# Point mutations in a minibinder against bacterial glutamyl-tRNA amidotransferase

Target, bacterial glutamyl-tRNA amidotransferase (possibly a single domain): MEFIKKIQSDMYAAMKSGDQVATDTLRILLSKLKEQKINSKNDITESECISIIKKLVKQRKESVEMYDKANRMELADKEQTELLILNEYLPKMMSYEETKTLVQTILKETKVKRISEIGKVMPLIMQQGGQEVDGKTANMLLRELLD

Starting minibinder: DESEEEREERIEERIERNMRELEILDEIMEEQIQNPGGNTETKREILRLIEAVLDILERAFIELIEIEEERQ

Predicted complex (target, then binder):
Amino acid sequence: MEFIKKIQSDMYAAMKSGDQVATDTLRILLSKLKEQKINSKNDITESECISIIKKLVKQRKESVEMYDKANRMELADKEQTELLILNEYLPKMMSYEETKTLVQTILKETKVKRISEIGKVMPLIMQQGGQEVDGKTANMLLRELLD
Amino acid sequence: DESEEEREERIEERIERNMRELEILDEIMEEQIQNPGGNTETKREILRLIEAVLDILERAFIELIEIEEERQ
């Protein structure tokens, strides 16, 4: 899997340069990816790798919010640095405006007009947007547009 | 009494040995994953060994960087 090999190469480069935050962050990521390979019947896919990275990013975002609320700026800054490192491996996300355009296009095609029908539309949005669309943003836009 | 240059060479040899060990462990892990009768506990044990070798490497690189910084 060339995705994992890229992350491994980046981890070794971080070790050689003395970037301990990047080294530790990428070691954790590789550990999670290898655990997934062990538990999977099939070889790990790029989509599965991206899902794991997104989970780790979400955890860092939550930690940043927690440390900010607790006024622990040094800890929040470290979590933010880890988040940025992990974010480099995710596909470039759609902007708010690009997401809105996608949602509007799907609503026009499906002719859905009621909030109760969000369950019919969300899968189509996620299918067409793939890994580049933020599901929380898409859901929020759907609710706003169907209100 | 070890010269600083001799210490650097010793550390670099440690890095080289442990990088080779990681390659071997990665190959053994891939063989275990591809084996339908592979033992999950054996795979986890290999992961623990990989993490231990990474610990050695990380410390060795830090030590090497500290020597170079002291020269500056």

The structures here were modeled, so every effect on binding is a prediction rather than a measurement.

## 1. I33V

The predicted binding outlook for I33V was likely neutral. The binder's I33, in helix 1, rested against the target's K37, and valine kept that contact. Both side chains are branched and nonpolar, suited to the hydrocarbon stem of a lysine, so the missing carbon apparently mattered little. The starting design remained the template, the best so far and the base for the next variant.

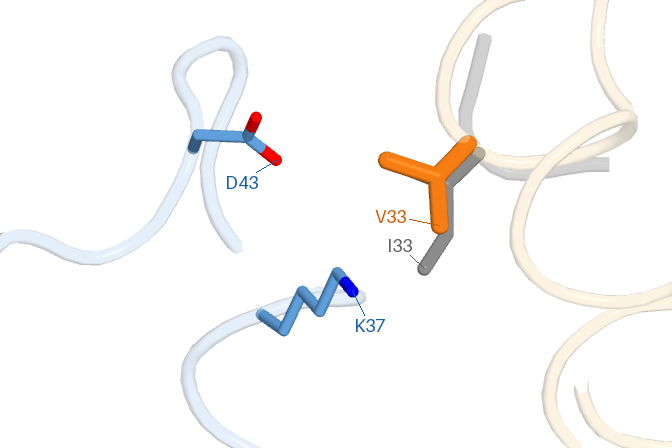
I33V near the target's K37 and D43, with the old side chain in gray, the new one in orange and target residues in blue. Throughout, dashed lines are the polar contacts of just the one model drawn; the text counts only contacts that most of the models share.

## 2. I33L and E51F

Together, I33L and E51F greatly weakened predicted affinity. Leucine reached the target's I38 as well as K37. In helix 2, phenylalanine lay against the target's R27, L30 and S31, keeping E51's backbone hydrogen bond to R27 but losing its salt bridge. The binder's M19 and M29 also came away from the target's Y12 and I38, respectively. The lost charge pair is a plausible cause, though neither mutation was tested alone. Both were dropped.

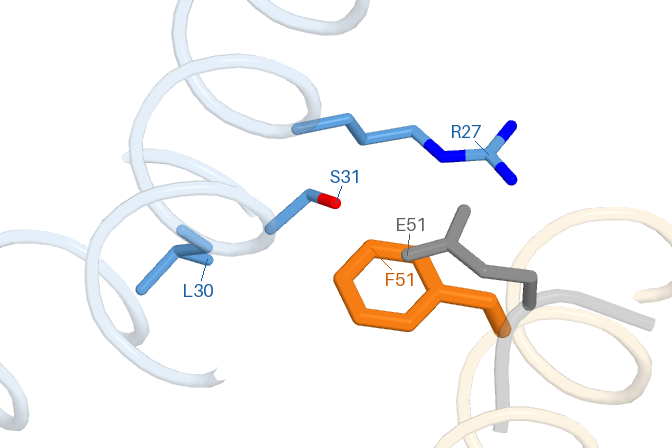
E51F with the target's R27, L30 and S31.

## 3. L54E

The L54E variant's modeled affinity seemed about the same as the template's. In helix 2, L54 had touched the target's M15, whereas glutamate leaned on M11 and formed a salt bridge with R27. The binder's E51 gave up its own bridge to that arginine and hydrogen-bonded to the target's S31. One acid probably just replaced another, and the template kept leucine.

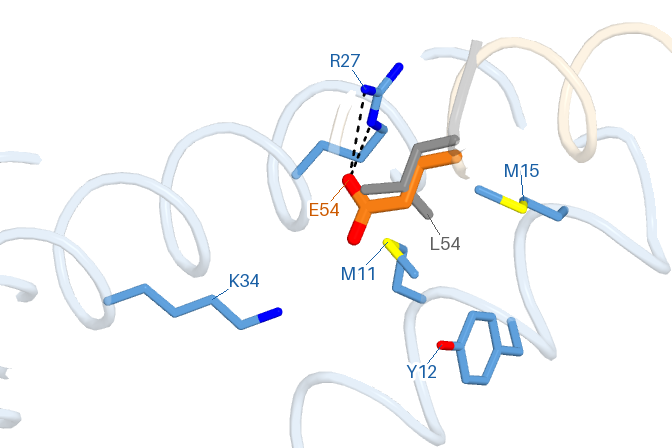
L54E among the target's M11, Y12, M15, R27 and K34.

## 4. E30Y and L54Q

For E30Y with L54Q, the computed outlook was strongly negative, and neither was kept. E30, in helix 1, had formed a salt bridge with the target's K37, and L54 had met its M15. The variant could not be placed reliably on the target, so its contacts are unknown. Tyrosine cannot supply the charge for that bridge, but the blame could lie with either mutation.

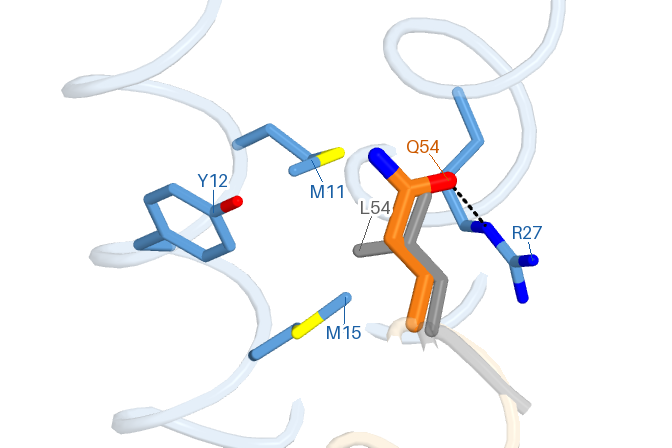
L54Q with the target's M11, Y12, M15 and R27.

## 5. K43Y and L47A

K43Y plus L47A, both in helix 2, weakened predicted affinity. Tyrosine kept the old lysine's contact with the target's I38 and added K41. L47 had nestled against the target's K34 and I38, but alanine made no lasting contact. The binder's E30 also ended up near the target's like-charged D43. Losing leucine's nonpolar surface may have outweighed anything tyrosine offered, although the pair was not separated. The template was unchanged.

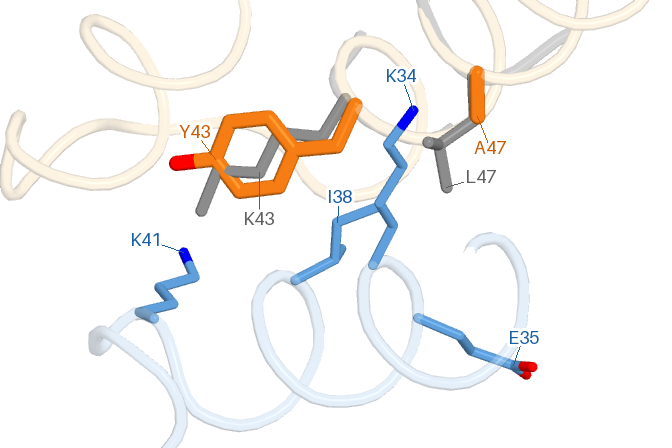
K43Y and L47A beside the target's K34, E35, I38 and K41.

## 6. M29L

Compared with the template, M29L appeared to have higher modeled affinity. Like methionine, leucine at this helix 1 position sat against the target's I38, and now the binder's I33 reached I38 too. Leucine is more compact and less flexible, which may have let the helix settle more closely around this hydrophobic side chain. The variant became the template.

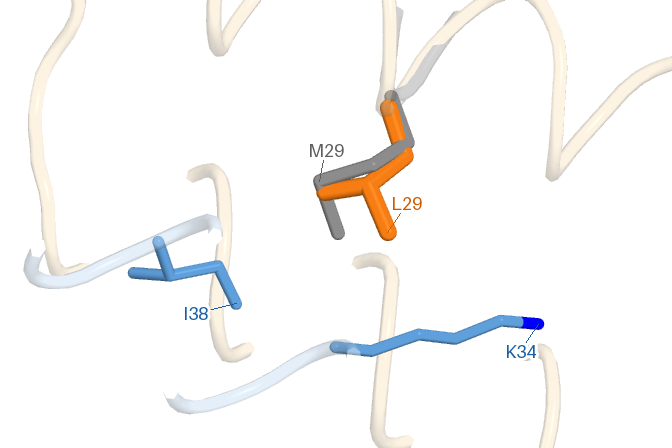
M29L next to the target's K34 and I38.

## 7. I33F and L57W

The predicted outlook for I33F with L57W was likely negative. Phenylalanine touched the same target residues as isoleucine, K37 and I38. In helix 2, L57 had only grazed the target's M15, while tryptophan spread across Y12, M15 and K16.

Despite some gains elsewhere, helix 1 lost its grip: L22 left the target's Y12, L29 left I38, and D26 lost its salt bridge to K34. One or both large rings may have displaced the helix. Neither was carried forward.

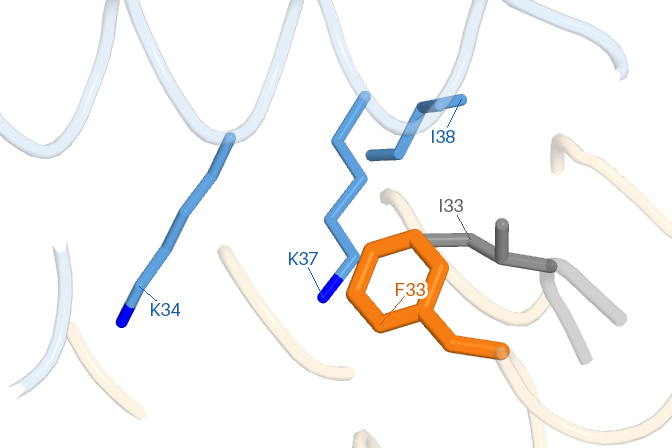
I33F with the target's K34, K37 and I38.

## 8. E30D and K43A

E30D combined with K43A improved predicted affinity. Aspartate preserved the salt bridge to the target's K37, and alanine still touched I38. The binder's L29 gained the target's K34 and I33 extended to K41 and N42, although L54 lost M15.

Shorter side chains may have allowed a closer approach, and removing a lysine could have eased repulsion from this lysine-rich part of the target. The credit belongs to the pair, and both joined M29L in the template.

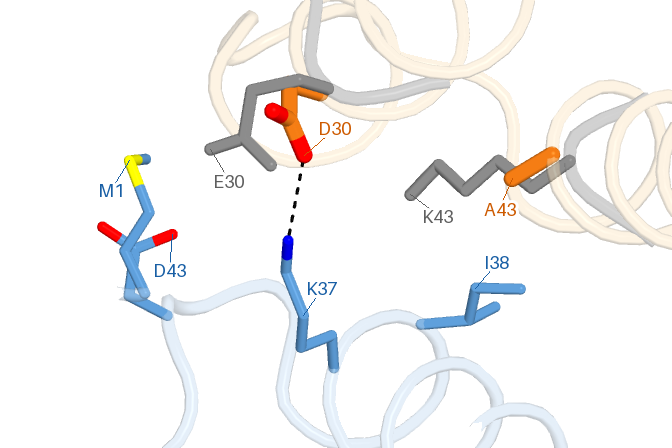
E30D and K43A with the target's M1, K37, I38 and D43.

## 9. I33V and L54F

The variant with I33V and L54F seemed to have lower modeled affinity than the template. Valine retained isoleucine's contacts with the target's K37, I38, K41 and N42. Phenylalanine kept those L54 now made with the target's M11 and R27 and added L30, but the binder's D26 lost its hydrogen bond to the target's Q8. Valine's earlier neutrality cast suspicion on the ring. Both were dropped.

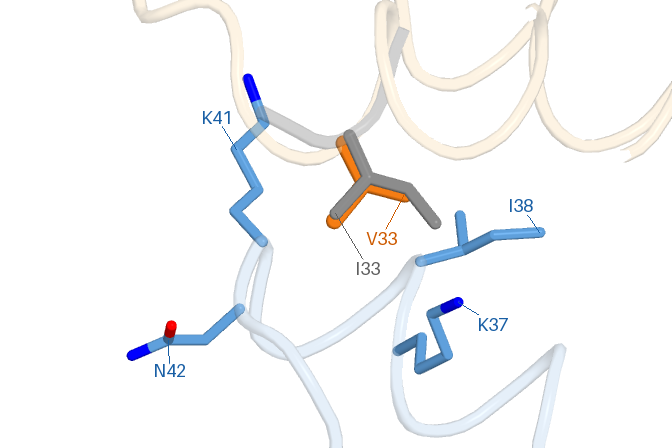
I33V against the target's K37, I38, K41 and N42.

## 10. I33E and Q34L

I33E with Q34L had a likely negative computed outlook and was not kept. Glutamate formed a salt bridge with the target's K37 but gave up isoleucine's contacts with I38, K41 and N42. At binder position 34, in helix 1, neither glutamine nor leucine engaged the target consistently. The new charge pair may have been poor compensation for the lost packing, though Q34L could have contributed.

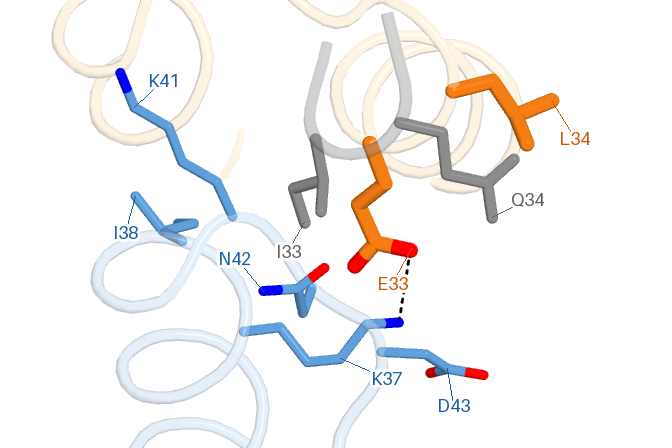
I33E and Q34L near the target's K37, I38, K41, N42 and D43.

## 11. L54F

On its own, L54F weakened predicted affinity. The ring again added the target's L30 to leucine's partners, M11 and R27. The binder's D26 again lost its hydrogen bond to the target's Q8, and L29 came off the target's K34. This mutation was therefore enough to account for the decline in variant 9. Since slimmer glutamate had been tolerated, bulk was the likely problem, and leucine stayed.

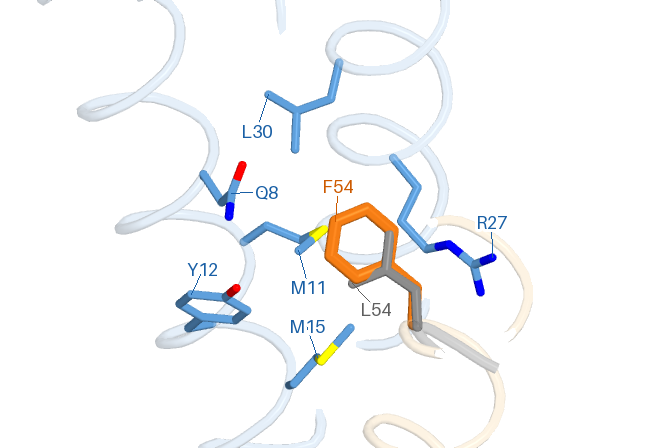
L54F surrounded by the target's Q8, M11, Y12, M15, R27 and L30.

## 12. E58T

The E58T variant's modeled affinity appeared lower than the template's. In helix 2, E58 had lain against the target's T23 and formed a salt bridge with R27, despite the like-charged D24 nearby. Threonine only brushed the target's M15, Q20, T23 and R27. A new bridge from the binder's R44 to the target's E35 did not compensate. Glutamate was retained, its reach and charge apparently worth the repulsion.

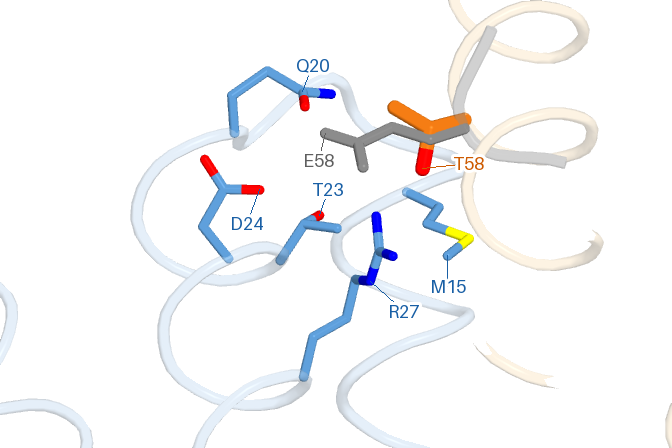
E58T with the target's M15, Q20, T23, D24 and R27.

## 13. I65R

For I65R, the predicted outlook was likely neutral. Late in helix 2, I65 had only skimmed the target from M15 to G18. Arginine lay along the target's S17 and G18 and hydrogen-bonded to the S17 backbone. The binder's L57 and E58 gained contacts too. These additions do not explain the flat result, though exposed hydrogen bonds often gain little over bonds to water. The template kept isoleucine.

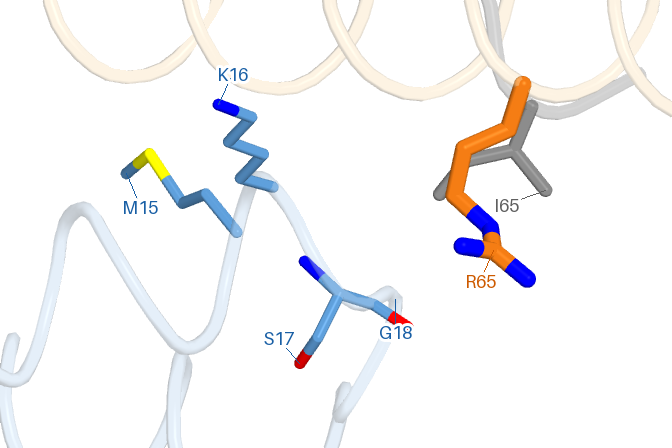
I65R beside the target's M15, K16, S17 and G18.

## 14. Q34H

Q34H left predicted affinity essentially as it was. The binder's glutamine had no stable partner on the target, whereas histidine hydrogen-bonded to the target's D43. Histidine can donate a hydrogen bond to a carboxylate, but at the rim of the interface that was probably worth little. It was not adopted.

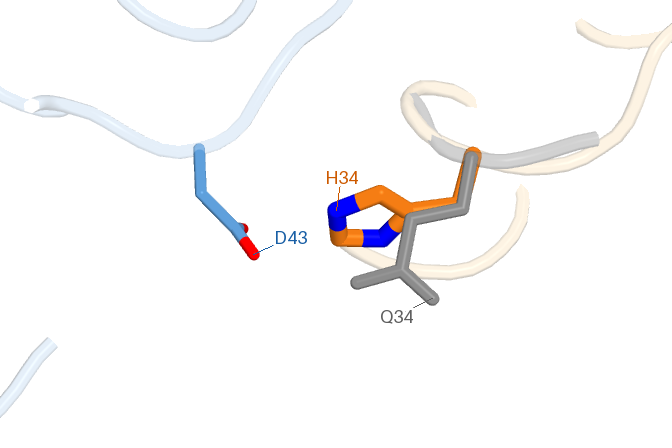
Q34H and the target's D43.

## 15. M19F and F61E

With M19F and F61E, modeled affinity seemed lower than the template's. In helix 1, phenylalanine kept methionine's contact with the target's Y12 and added K16. In helix 2, glutamate still touched F61's target partners, M15 and K16, but formed no salt bridge with the lysine. Covering a methionine with a charge instead of a ring may have been costly, although M19F could share the blame. Both were discarded.

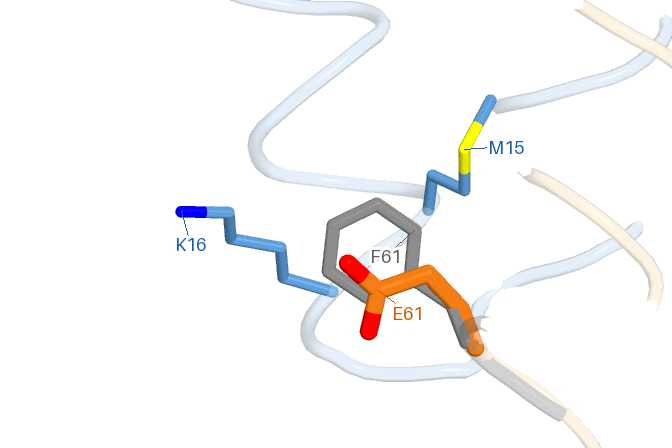
F61E against the target's M15 and K16.

## 16. T40I

The computed outlook for T40I was likely neutral. At the start of helix 2, T40 had made glancing contact with the target's I38 and K41, and isoleucine merely grazed I38. The position seemed too far out for extra hydrophobicity to pay, and threonine stayed.

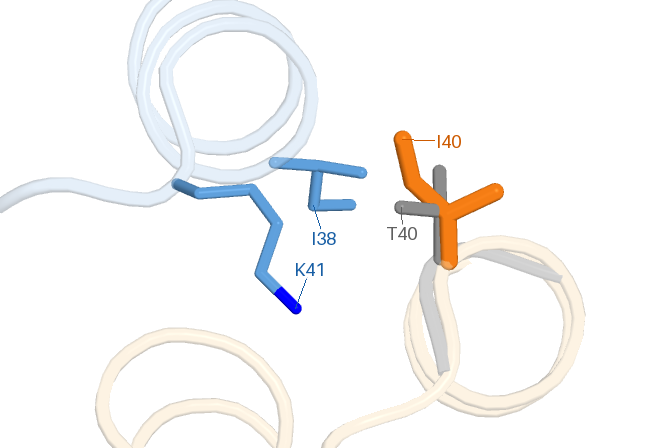
T40I near the target's I38 and K41.

## 17. I33V and Q34H

I33V with Q34H left predicted affinity about the same. Valine preserved the contacts with the target's K37, I38, K41 and N42. Histidine, replacing the unengaged glutamine, rested on the target's D43 and hydrogen-bonded to it. Each mutation had been neutral separately, and combining them revealed no benefit, so the template stood.

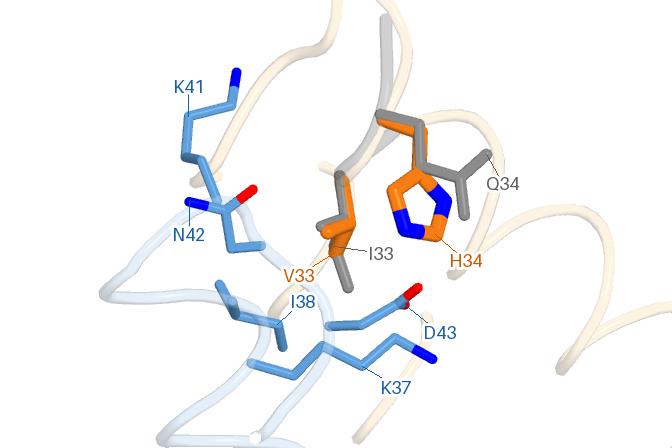
I33V and Q34H with the target's K37, I38, K41, N42 and D43.

## 18. I33K and E58K

The variant carrying I33K and E58K appeared to have far lower modeled affinity than the template. Of isoleucine's target partners, K33 kept only K37, and the binder's loop residue G38 lost its backbone hydrogen bond to the target's K41. K58 formed a salt bridge with the target's D24 but faced repulsion from R27, formerly glutamate's partner. Both mutations put positive charge beside positive target residues, so either or both could have caused the drop. Neither was kept.

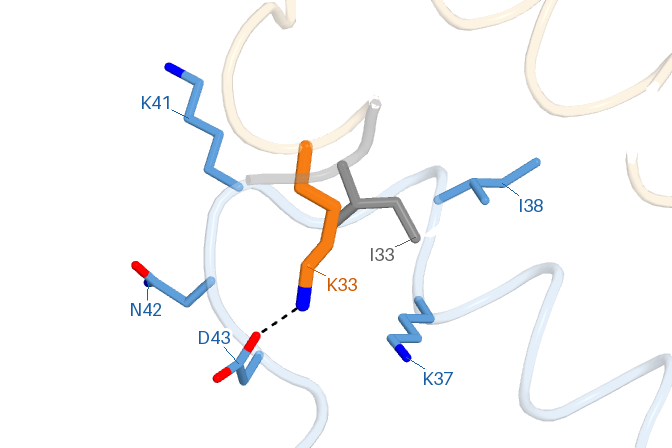
I33K with the target's K37, I38, K41, N42 and D43.

## What this target wants from a binder

The best design overall was variant 8, carrying M29L, E30D and K43A, with a confidently modeled interface and better predicted binding than the start.

Final sequence: DESEEEREERIEERIERNMRELEILDEILDEQIQNPGGNTETAREILRLIEAVLDILERAFIELIEIEEERQ

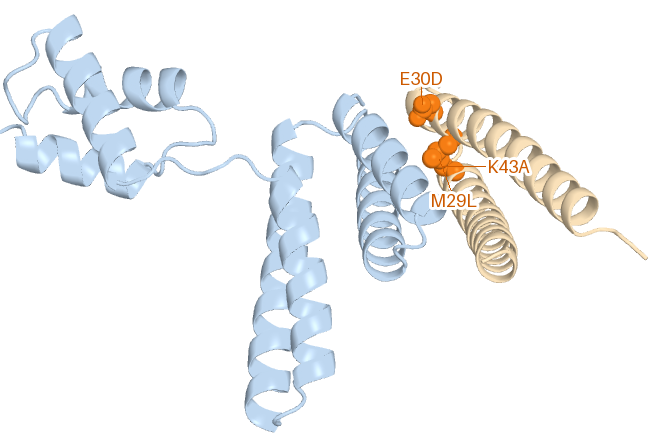
The final complex, with the target in pale blue, the binder in pale orange and the side chains that differ from the start as orange spheres.

The predictions favored compact nonpolar side chains around the target's I38 and neighboring lysines: leucine at binder positions 29 and 47, and isoleucine or valine at 33. Alanine at 43 was favored together with aspartate at 30, which kept the salt bridge to the target's K37.

They also favored acids facing the target's R27, supplied by the binder's E51, D55 and E58, with the clearest evidence at 58. The binder's D26 linked the target's Q8 and K34. It was never mutated, but several variants with weaker predicted binding lost one of those links.

On the target's M11, Y12 and M15 patch, the preferred design kept hydrophobic M19, L22, L54 and F61. Position 54 tolerated glutamate but not phenylalanine, and the mutations tried alone at peripheral positions 34, 40 and 65 made little difference.

The predictions argued against a ring at binder position 54 and a short, uncharged side chain at 58. Less certainly, since these came in paired mutations, they disfavored charges at 33 and 61, lysine at 58, rings at 30, 33, 51 and 57, and trimming L47. New contacts tended not to help when they cost the existing packing or salt bridges.